The target is a bacterial hydrolase.

Target sequence: MALPLAPRPTVIYVDVDDTLVRSFGSKRIPMFPMVERVRELHERGAELYCWSTGGAAYARQTATELGLADCFVAFLPKPHLLLDDVAVKDWRMREVHPSEAPSRDVEELLRRPG

Starting antibody Fv, numbered sequentially along each chain: VH: EVQLEESGPELVKPGASVKISCKASGYSFTDYLYNWLRQKPGQGLEWIGWVFYPYTEINEKFKDKATLTADTSSSIVYMHLSSLTSDDNAVYFCTRGLGDGKGHYWGEGTLLTVSS VL: DILMTQTPLSLPVSLGDQASISCRSSQSLLDSKGNNYLEWYLQKPGQSPTLLIYKASNRYSGVPDRFSGSGSGTDFTLKISRVEAEDLGVYYCFQNYDTPFTFGAGTKLEVK

All structures and effects described here are computed predictions for the binding interface, not measurements.

Round 1 puts lysine in place of VH Leu33, a CDR-H1 residue that rests against target Phe24. The swap is predicted to weaken binding greatly. No reliable pose emerges, probably because a charged amine is a poor substitute for hydrocarbon beside an aromatic ring.

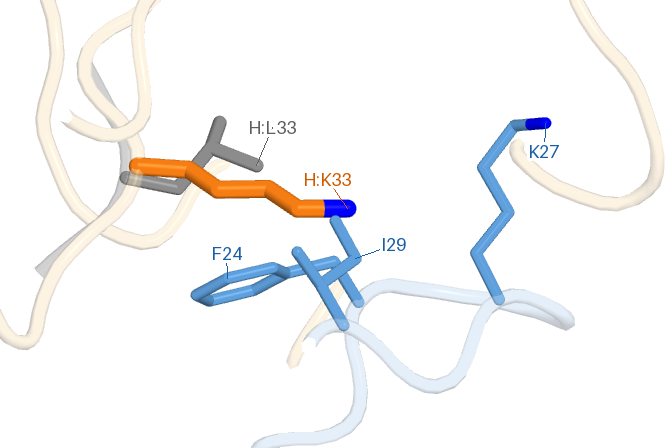
Lysine in place of VH Leu33, overlaid on the earlier pose near target Phe24, Lys27 and Ile29, with the old side chain gray, the new orange and the target blue. Only one of the repeated predictions is pictured each time, with dashes for its possible hydrogen bonds; the discussion ignores those that don't recur across predictions.

Round 2 tries arginine in place of VL Tyr37, which lies in CDR-L1 against target Gly25 and Ser26. This variant badly underperforms the starting design in silico and cannot be placed with confidence. A long, positively charged side chain may suit this small, uncharged turn poorly.

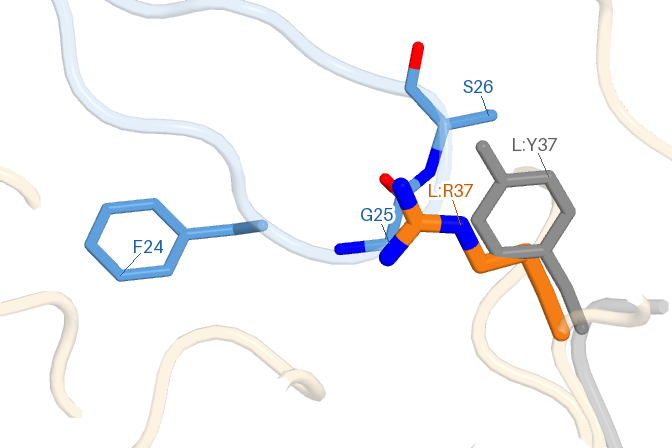
Arginine in place of VL Tyr37, overlaid on the earlier pose near target Phe24, Gly25 and Ser26.

Round 3 introduces glycine in place of VH Ser28, a CDR-H1 residue that only grazes target Ser99. The calculation favors the swap, and it joins the best design so far. Glycine makes equally marginal contact, so the contacts do not explain the gain; added backbone freedom is one possibility.

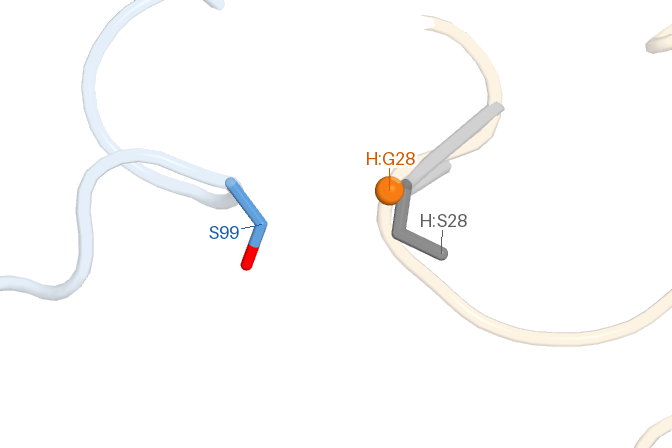
Glycine in place of VH Ser28, beside target Ser99.

Round 4 tests lysine in place of VL Tyr37, whose ring now leans on target Gly25. The result is far inferior by the score. As with arginine, no dependable pose is found, which suggests that long cationic side chains are unwelcome here.

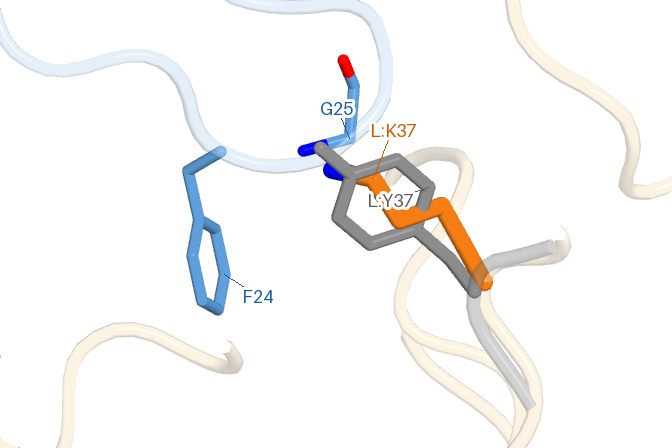
Lysine in place of VL Tyr37, overlaid on the earlier pose near target Phe24 and Gly25.

Round 5 has alanine in place of VL Asn96, a CDR-L3 residue that now just brushes target Gly25. The swap is predicted to weaken binding. Yet the alanine backbone hydrogen-bonds to that of target Ser26, and VH Lys102 gains a salt bridge with target Asp18, so the contacts leave the loss unexplained.

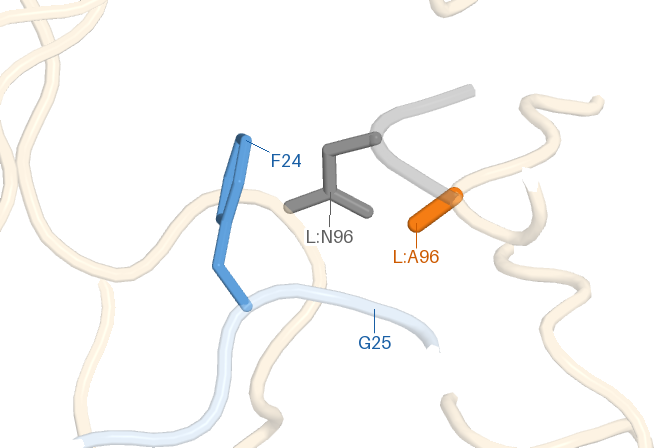
Alanine in place of VL Asn96, near target Phe24 and Gly25.

Round 6 puts tryptophan in place of VH Phe52, the CDR-H2 residue nestled against target Arg22, Ile29 and Met31. The calculation strongly disfavors it and yields no trustworthy pose. The larger indole probably overfills a site that accommodates a phenyl ring.

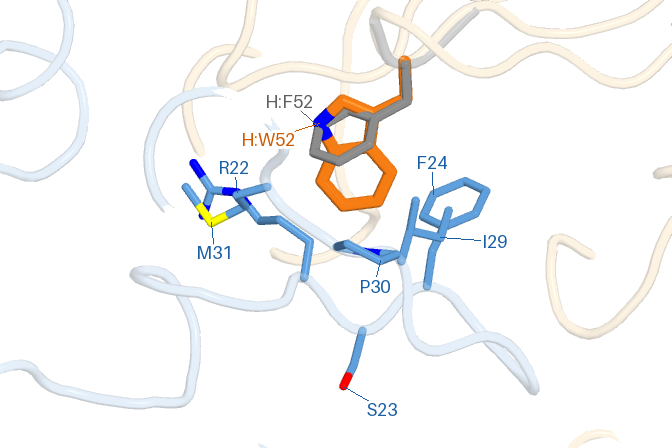
Tryptophan in place of VH Phe52, overlaid on the earlier pose near target Arg22, Phe24, Ile29 and Met31.

Round 7 combines phenylalanine in place of VH Leu33 with glutamine in place of VL Tyr97. The leucine touches target Phe24, while the CDR-L3 tyrosine lies against target Ser26 and forms backbone hydrogen bonds with it. Predicted binding is essentially unchanged, and neither swap is kept. Phenylalanine reaches target Arg22 and Ile29 as well as Phe24, and the salt bridge from VH Lys102 to target Asp18 appears again. Glutamine retains some hydrogen bonding to Ser26 but loses the packing. A gain and a loss may cancel, though VH position 33 seems to tolerate a larger nonpolar residue.

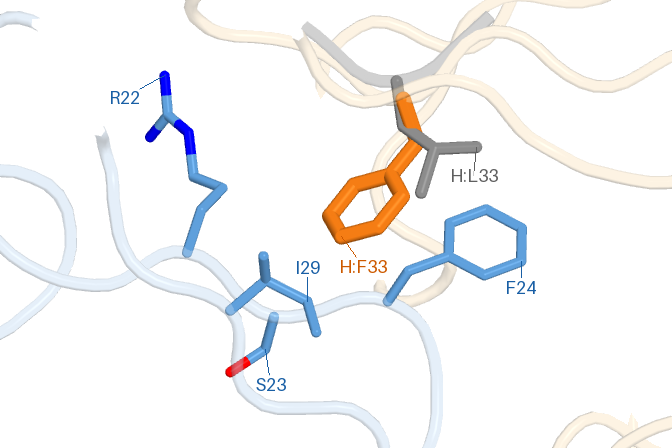
Phenylalanine in place of VH Leu33, near target Arg22, Ser23, Phe24 and Ile29.

Round 8 tries methionine in place of VH Asp31, a CDR-H1 residue that contacts target Ser99 and makes a backbone hydrogen bond to target Arg22. The variant outperforms the best design so far by a wide margin in silico and replaces it. Methionine keeps both interactions and extends to target Met31, His97 and Pro98, while VH Tyr53 settles against target Pro33. A flexible, nonpolar side chain likely fills this partly hydrophobic patch better than a short carboxylate, which is costly to shield from water.

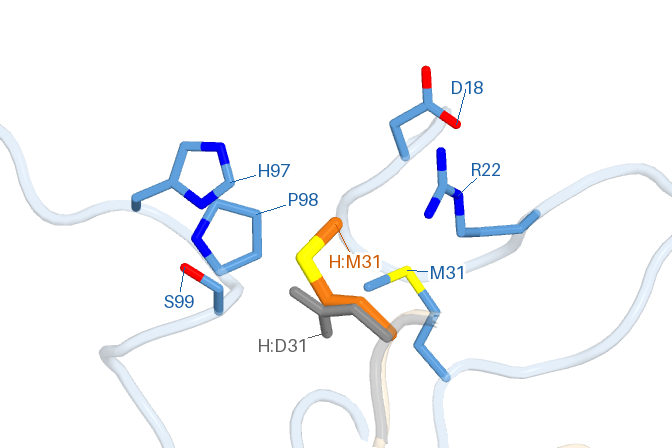
Methionine in place of VH Asp31, among target Asp18, Arg22, Met31, His97, Pro98 and Ser99.

Round 9 introduces aspartate in place of VH Leu98, which sits in CDR-H3 against target Arg22 and Phe24. The two designs are about level by the score, and leucine stays. The new residue gives up the packing and makes a backbone hydrogen bond to Arg22, without forming a salt bridge.

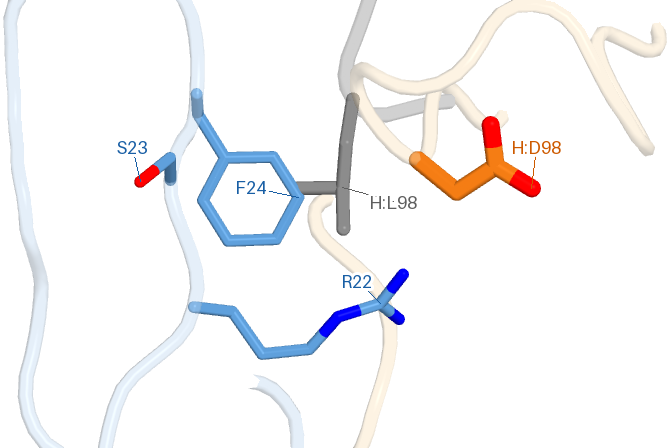
Aspartate in place of VH Leu98, near target Arg22, Ser23 and Phe24.

Round 10 tests serine in place of the same VH Leu98, again removing a side chain that meets target Arg22 and Phe24. The calculation shows no clear preference, so the swap is set aside. Serine makes no persistent target contact. Together with the aspartate result, this implies that the leucine's packing contributes little.

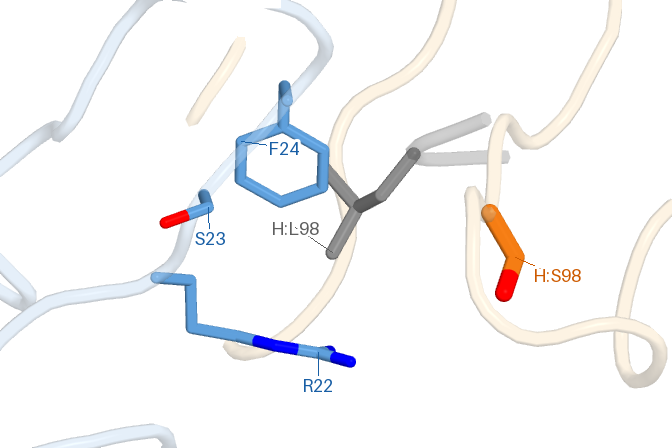
Serine in place of VH Leu98, near target Arg22, Ser23 and Phe24.

Round 11 has lysine in place of VH Tyr27, a CDR-H1 residue touching target Ser99. Performance in silico is much the same, and tyrosine is retained. Lysine has no lasting contact with the target, suggesting that the tyrosine's contact is dispensable.

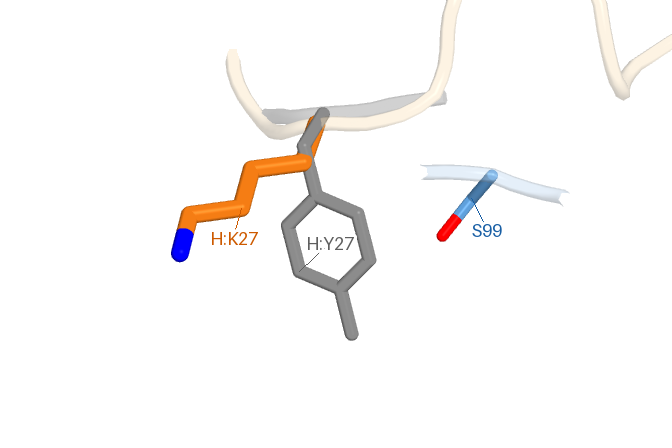
Lysine in place of VH Tyr27, near target Ser99.

Round 12 puts valine in place of VH Pro54, which rests on target Phe32 from CDR-H2. This swap is predicted to weaken binding sharply. Valine fails to hold Phe32, VH Thr30 leaves target Pro33, and VH Tyr55 leaves target Pro30. New contacts from VH Tyr32 to target Arg22 and from VH Lys102 to target Asp18 do not compensate. Proline's rigid ring probably both fits the aromatic partner and shapes the loop for its neighbors.

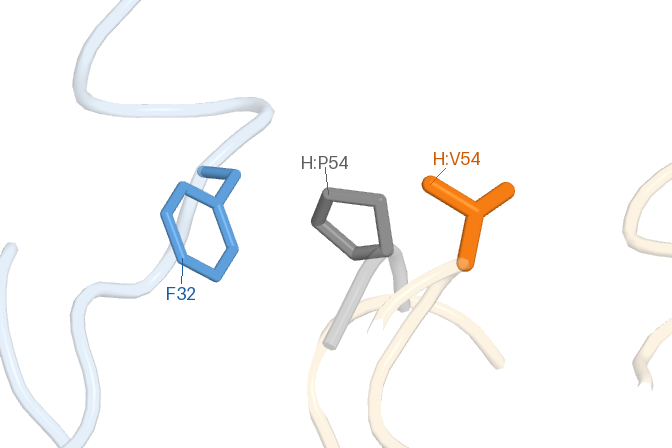
Valine in place of VH Pro54, near target Phe32.

Round 13 pairs glycine in place of VH Trp50 with valine in place of VH Phe52. Both CDR-H2 rings contact target Ile29, and the phenylalanine also meets target Arg22 and Met31. The pair is heavily disfavored by the calculation. The pose shifts, leaving glycine only skimming target Phe24 and valine against Arg22, Phe24 and Ile29. VH Trp47 and Tyr55 pick up Phe24, and Tyr55 hydrogen-bonds to target Lys27, but VH Thr30, Tyr53 and Pro54 lose their hold on target Phe32 and Pro33. Removing so much aromatic bulk plausibly unseats the binder, although the blame cannot be divided between the swaps.

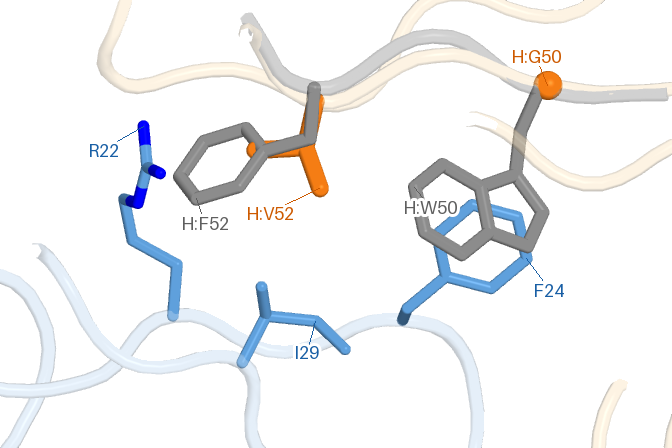
Glycine in place of VH Trp50 and valine in place of VH Phe52, with the old binder overlaid on the new pose near target Arg22, Phe24 and Ile29.

Round 14 combines glycine in place of VL Tyr37 with serine in place of VL Asp98. The tyrosine packs against target Gly25 and hydrogen-bonds to its backbone, whereas the CDR-L3 aspartate is at the fringe of target Ser26. The variant is inferior by the score. Glycine loses steady contact with the target, and serine remains as peripheral as aspartate. Leaving Gly25 without this partner may be the cost, but neither swap is tested alone.

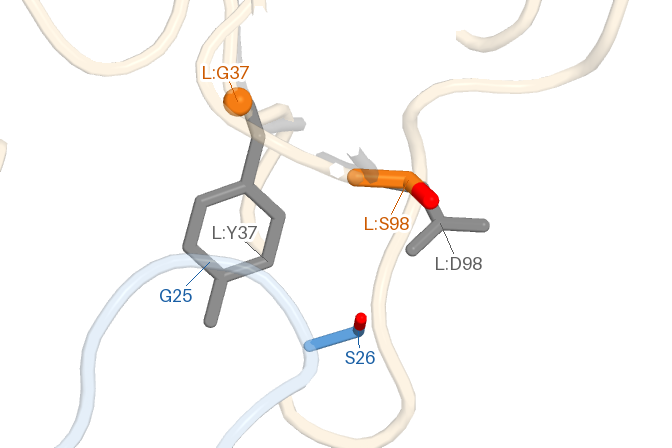
Glycine in place of VL Tyr37 and serine in place of VL Asp98, near target Gly25 and Ser26.

Round 15 tries histidine in place of VH Gly97 together with asparagine in place of VL Tyr37. The CDR-H3 glycine has no stable target contact, while the tyrosine lies against and hydrogen-bonds to target Gly25. The combination is predicted to strengthen binding, and both swaps are kept. Histidine packs against target Phe24, asparagine only lightly meets Gly25, and VL Lys33 gains a hydrogen bond to target Ser23. The added ring contact and hydrogen bond may outweigh the lost tyrosine interactions, though neither swap can be credited individually.

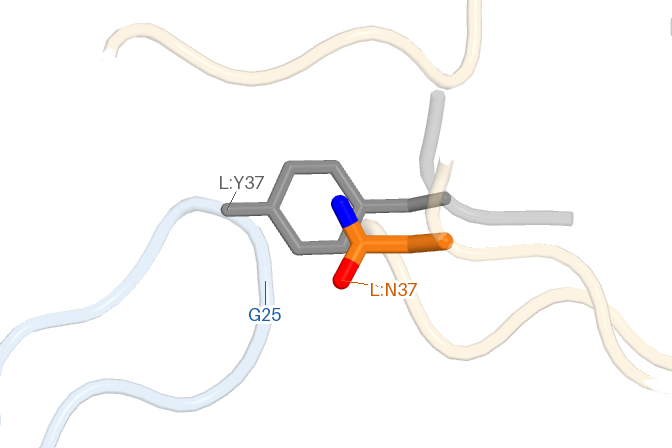
Asparagine in place of VL Tyr37, beside target Gly25.

The best design overall carries VH Gly28, Met31 and His97 with VL Asn37. It is far superior to the starting design by the score, and its interface is predicted with confidence.

Final sequences: VH: EVQLEESGPELVKPGASVKISCKASGYGFTMYLYNWLRQKPGQGLEWIGWVFYPYTEINEKFKDKATLTADTSSSIVYMHLSSLTSDDNAVYFCTRHLGDGKGHYWGEGTLLTVSS VL: DILMTQTPLSLPVSLGDQASISCRSSQSLLDSKGNNNLEWYLQKPGQSPTLLIYKASNRYSGVPDRFSGSGSGTDFTLKISRVEAEDLGVYYCFQNYDTPFTFGAGTKLEVK

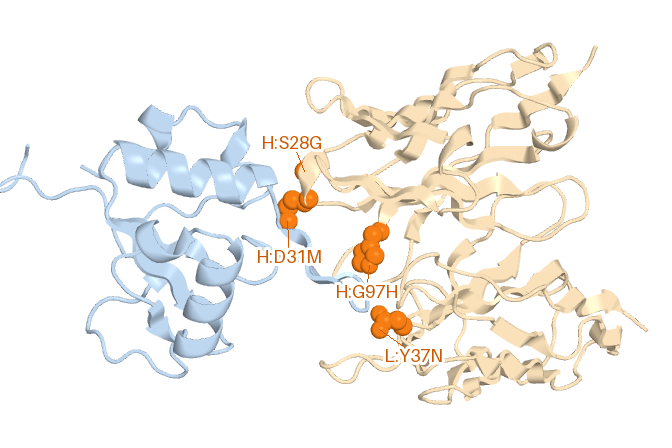
The final complex, with the target pale blue, the binder pale orange and side chains that differ from the start as orange spheres.

The predictions favor a binder that covers target Phe24 and the stretch from Ile29 to Pro33 with nonpolar and aromatic side chains. VH Leu33 and His97 meet Phe24, VH Trp50 and Phe52 cover Ile29, and VH Pro54 rests on Phe32, supported by VH Thr30, Tyr53 and Tyr55. The clearest single gain comes from methionine at VH position 31, which reaches target Met31 and His97 to Ser99 while preserving the backbone hydrogen bond to Arg22. Glycine is preferred to serine at VH position 28.

Polar contacts complete the modelled interface: VH Glu57 pairs with target Lys27, VL Lys33 hydrogen-bonds to target Ser23, and VL Tyr97 and Asp98 engage target Ser26. VH positions 27 and 98 appear permissive. VH Asp100 remains close to target Asp18, a possible repulsion that is untested.

The calculations argue against lysine at VH position 33, lysine or arginine at VL position 37, and alanine at VL position 96. They also disfavor enlarging VH Phe52, shrinking it together with VH Trp50, exchanging VH Pro54 for valine, and combining VL Gly37 with VL Ser98.